The binder covers a patch of β-strands and adjoining loops on a bacterial DUF3788 family protein, where aromatic side chains lie among charged and polar ones. It is a helical minibinder of 86 residues.

Target sequence: MEKSSGEACRHTNNGRSHMHLNAFINKPRKPSDAELSIALGPTKALWDKIIDVAREMGAVDQEWKSFSEKYGWSLRLKQKKRNILYLSPATGSFLASLILGDRAMAASRQSGLTKKMMKVLAESKRYPEGTAIRIDVRKKADLGTITKLIAIKLEN

Starting binder: GPEELAELVEEKAGDEYKELIKEGDIDAAFNAVMDFIKESDEVTEKFDEVEKDPELKKKAQRLIENLLVKEAKEEGLAEEVEKFLQ

All structures and binding effects here come from a computer model of the interface, not from experiment. Each variant carries mutations in the binder and is compared with the reference, the best design so far, which is initially the starting binder.

The first variant combines E16M and I37Q, and the predicted loss is large. In the reference, E16 on helix 2 grazes target Y127 and R134, while I37 on helix 3 rests against target F67. The variant cannot be placed reliably, so its contacts are unknown. A polar glutamine may be a poor neighbour for the F67 ring, but either mutation could be responsible.

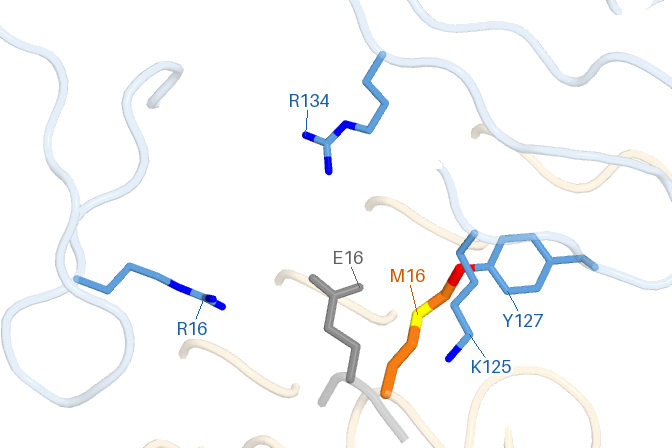
E16M near target R16, K125, Y127 and R134, with the old side chain gray, the new one orange and target residues blue. Here and below, any dashes link polar atoms that lie close in one sampled model; the description keeps to bonds found in a majority of the models.

A13D, in helix 1, is predicted to be tolerated. The alanine only brushes target Y127, and the aspartate variant makes a backbone hydrogen bond with target K125. Binder N31 meanwhile loses contact with target Y71. With no net benefit, the mutation is not kept.

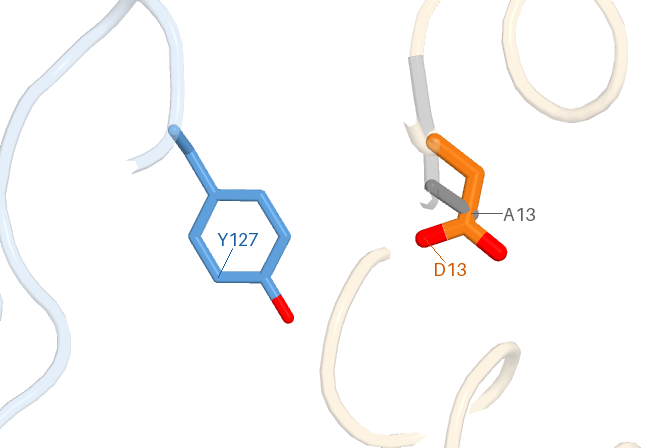
A13D and target Y127.

Together, F36N and I37L in helix 3 score far below the reference. F36 lies against target Y127, whereas asparagine hydrogen-bonds to target Y127 and R134. Leucine keeps only a faint touch on target F67. The binder shifts, and its K38 loses hold of target Y86. The new polar contacts apparently cannot replace hydrophobic packing, though the two mutations are not separated.

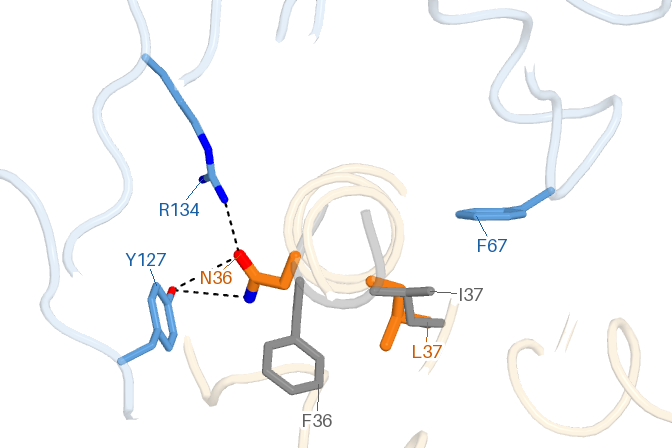
F36N and I37L with target F67, Y127 and R134.

D48H is predicted to be damaging. From helix 4, the aspartate forms salt bridges with target K65 and R76, while histidine just reaches K65. A mostly neutral ring is probably a poor substitute for a carboxylate beside these positive side chains.

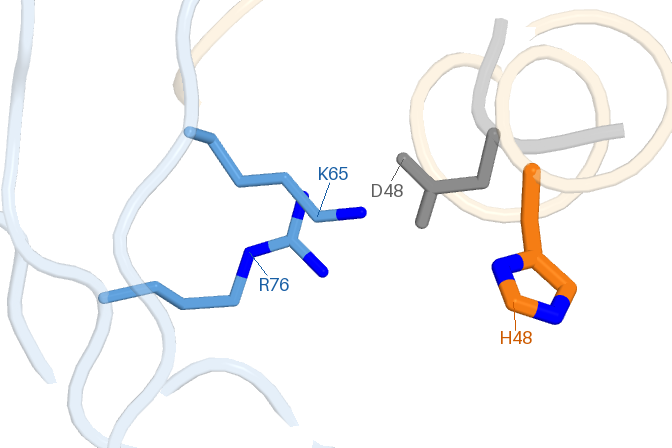
D48H with target K65 and R76.

E16L brings a predicted loss. Glutamate lightly touches target Y127 and R134, and leucine retains only the Y127 contact. Elsewhere, binder D35 gains a salt bridge with target R134 and binder N31 leaves target Y71. These small changes do not clearly explain the result.

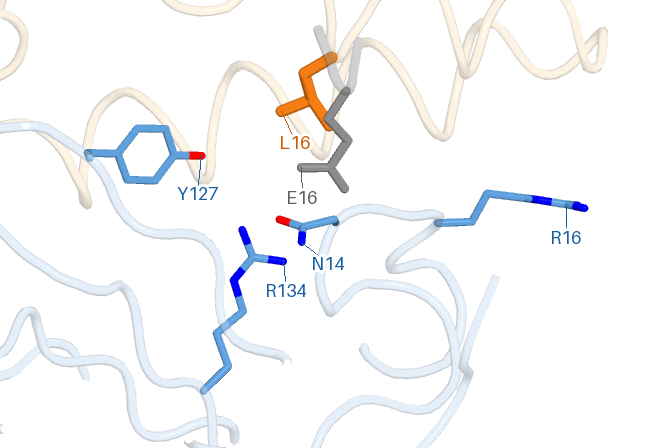
E16L with target N14, R16, Y127 and R134.

With T44Y, the design falls far below the reference. This helix 4 threonine sits at the edge of contact with target F67, R76, N83 and Y86. The tyrosine variant yields no trustworthy complex, plausibly because the space among those residues is too tight for a ring.

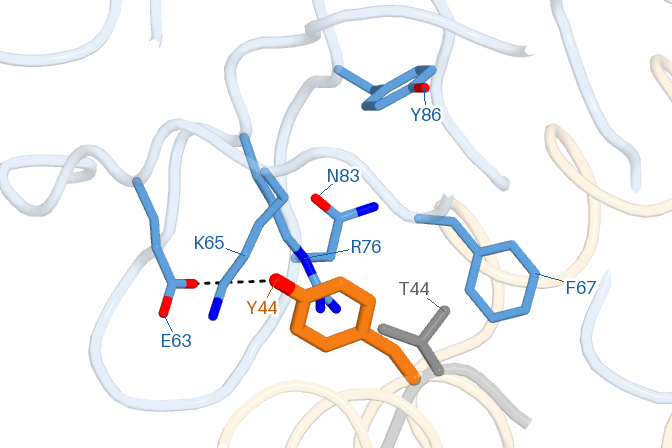
T44Y among target E63, K65, F67, R76, N83 and Y86.

E16V scores about level with the reference. Valine nestles against target K125 and Y127, a closer contact than glutamate makes. The binder also moves, so that its A13 meets target Y127 while its K38 comes away from target F67. Gains and losses may cancel, and the starting binder remains the reference.

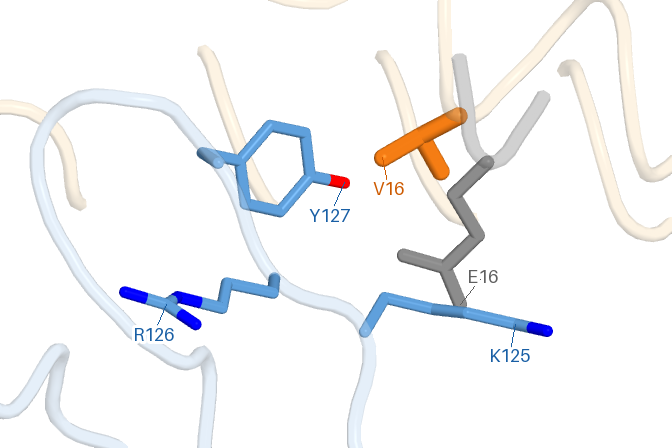
E16V with target K125, R126 and Y127, the old binder overlaid on the new pose.

D27E, in helix 3, is predicted to be advantageous. The aspartate has no consistent partner, and the longer glutamate just skims target L21. Binder D35 gains a salt bridge with target R134, while binder F30 and N31 lose contact with target S68 and Y71, respectively. That bridge also appears with E16L, so the contacts give no clear cause. This variant becomes the reference.

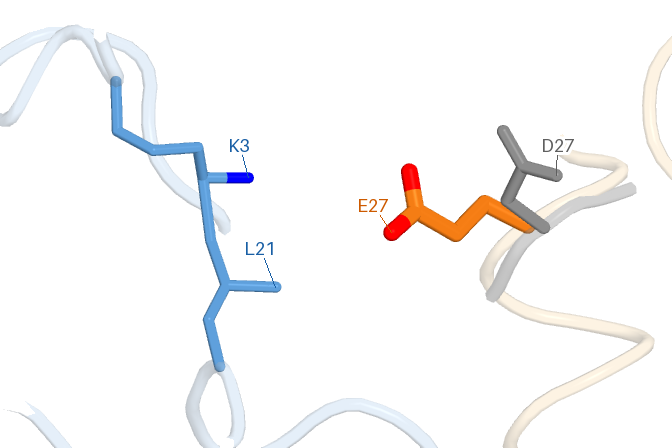
D27E with target K3 and L21.

On this background, E16S gives a predicted loss. Glutamate here brushes target K125 and Y127, and serine only Y127. Binder D41 and E42 also lose hydrogen bonds with target N83 and E129, respectively. Since valine is tolerated on the earlier background, loss of charge alone is an unlikely explanation.

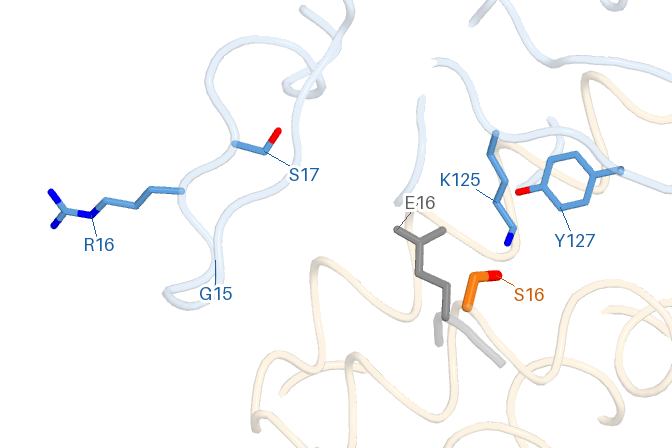
E16S with target G15, R16, S17, K125 and Y127.

The pair A28Q and E51W scores below the reference. On helix 3, alanine's contact with target H18 gives way to a glutamine that lies against target S17 and hydrogen-bonds to its backbone. On helix 4, tryptophan gives up the E51 salt bridge with target K65 and settles on target F67, which binder F47 no longer contacts. Trading a charge pair for a competing ring may be costly, but neither mutation is tested alone.

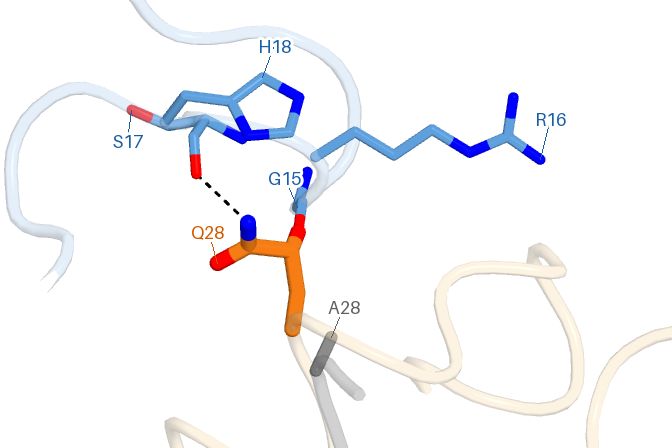
A28Q with target G15, R16, S17 and H18.

K38E with E39L, both in helix 3, is predicted to be damaging. K38 lies among target F67, Y71 and Y86 and hydrogen-bonds to target Y71 and S88. Glutamate keeps much of this, but no longer lies against Y71 and bonds to target S74 instead of S88. At position 39, leucine contacts target Y86 and S97, giving up target I99 and the salt bridge with target R134. Either the reversed charge or the missing bridge could account for the loss.

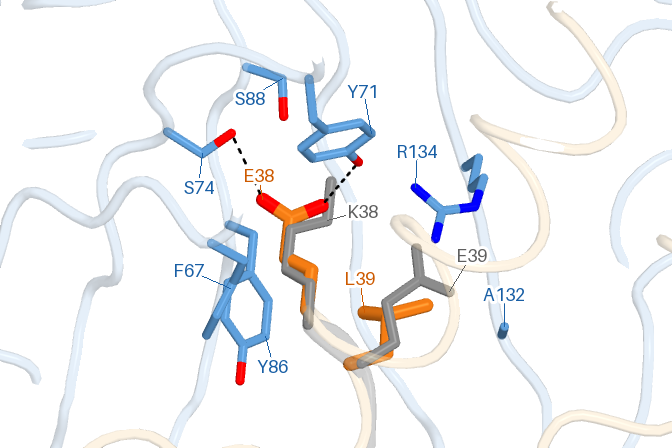
K38E and E39L with target F67, Y71, S74, Y86, S88, A132 and R134.

For T44H, the model predicts a large loss. In the current reference, threonine hydrogen-bonds to target R76. Histidine keeps that bond, adds one to target Y86 and presses against target F67, R76 and Y86, while binder D35 loses its bridge with target R134. More contact is not necessarily better: as with tyrosine, the ring is probably too bulky here.

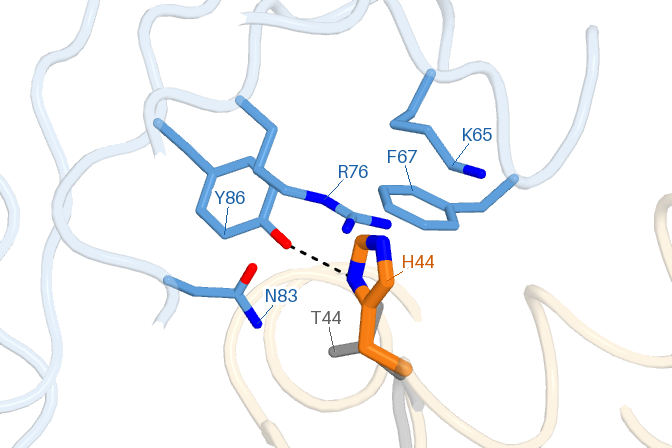
T44H among target K65, F67, R76, N83 and Y86.

Combining K38R and S40Y yields a predicted gain. Arginine keeps the lysine's contacts and adds hydrogen bonds to target S74 and S97, although it lies near the like charge of target R134. Its broad guanidinium group seems well suited to this cluster of hydroxyls. In the loop after helix 3, tyrosine replaces serine's hydrogen bond to target E129 with packing against target Y127 and E129. Binder E16 and D35 also gain salt bridges with target R16. The credit cannot be divided, and both mutations join D27E in the reference.

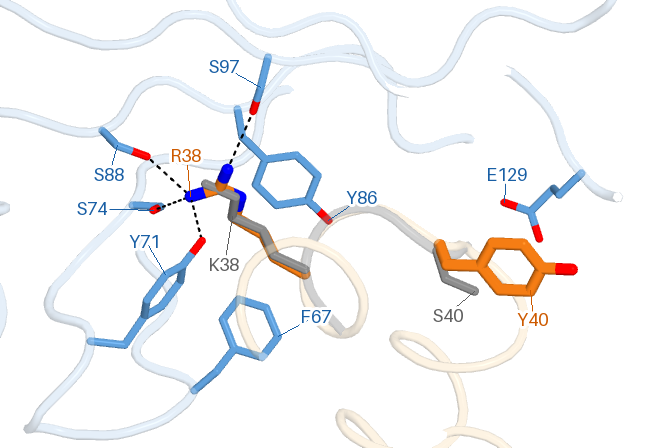
K38R and S40Y with target F67, Y71, S74, Y86, S88, S97 and E129.

A28D paired with K57M scores below this reference. Position 28 swaps a glancing contact with target R16 for one with target H11. On helix 5, K57 hydrogen-bonds to the backbone of target S66, whereas methionine merely grazes target S66 and F67. Its side chain cannot donate that bond, which may explain the loss, though A28D could contribute.

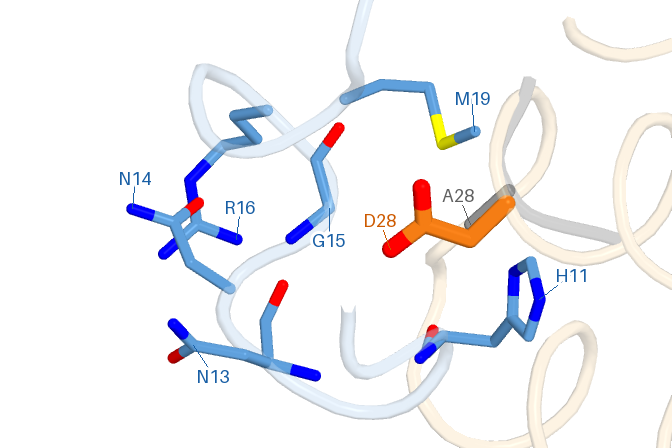
A28D with target H11, N13, N14, G15, R16 and M19.

M34P is predicted to be severely damaging. Methionine rests against target Y71, and the proline variant has no dependable bound arrangement. Proline lacks the backbone hydrogen that a helix needs, so it probably distorts helix 3, which carries much of the interface, besides removing the methionine contact.

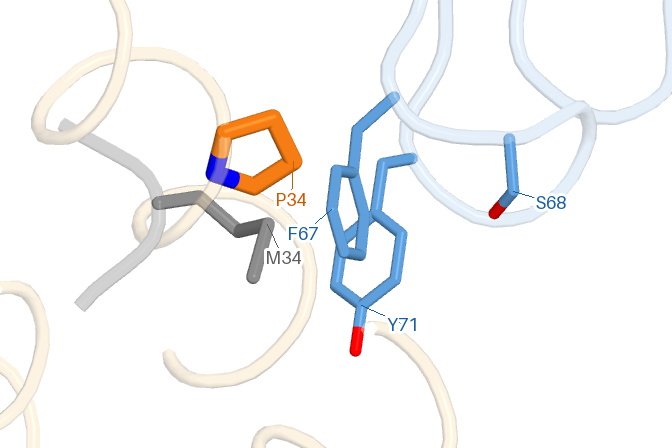
M34P with target F67, S68 and Y71.

The best design overall carries D27E, K38R and S40Y. It scores far above the starting binder, and its interface is predicted with confidence.

Final binder: GPEELAELVEEKAGDEYKELIKEGDIEAAFNAVMDFIREYDEVTEKFDEVEKDPELKKKAQRLIENLLVKEAKEEGLAEEVEKFLQ

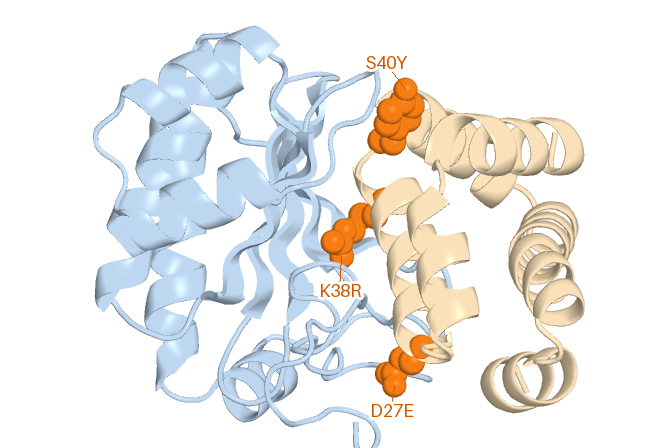
The final complex, with the target pale blue, the binder pale orange and side chains that differ from the start as orange spheres.

The predictions favor an intact helix 3 that presents hydrophobic side chains to the target's aromatic rings: binder F30 and M34 against target Y71, I37 against F67, and F36 against Y127. Binder F47 also covers target F67. At the centre, the favored combination is an arginine at position 38, reaching the target's tyrosine and serine hydroxyls, with a tyrosine at 40 against target Y127 and E129.

Around this core, the model prefers acidic residues facing the target's positive charges. Binder D35 and E39 pair with target R134, E16 and D35 with target R16, D48 with target K65 and R76, and E51 with target K65. Binder K57 supplies a hydrogen bond to the backbone of target S66, and glutamate is preferred to aspartate at 27 for reasons that remain unclear. Position 44 appears to need a compact side chain such as threonine. The predictions argue against rings at 44, proline at 34, histidine at 48, and leucine or serine at 16. On the weaker evidence of paired mutations, they also discourage polar replacements at 36 and 37 and trading the charged side chains at 39, 51 and 57 for hydrophobic ones.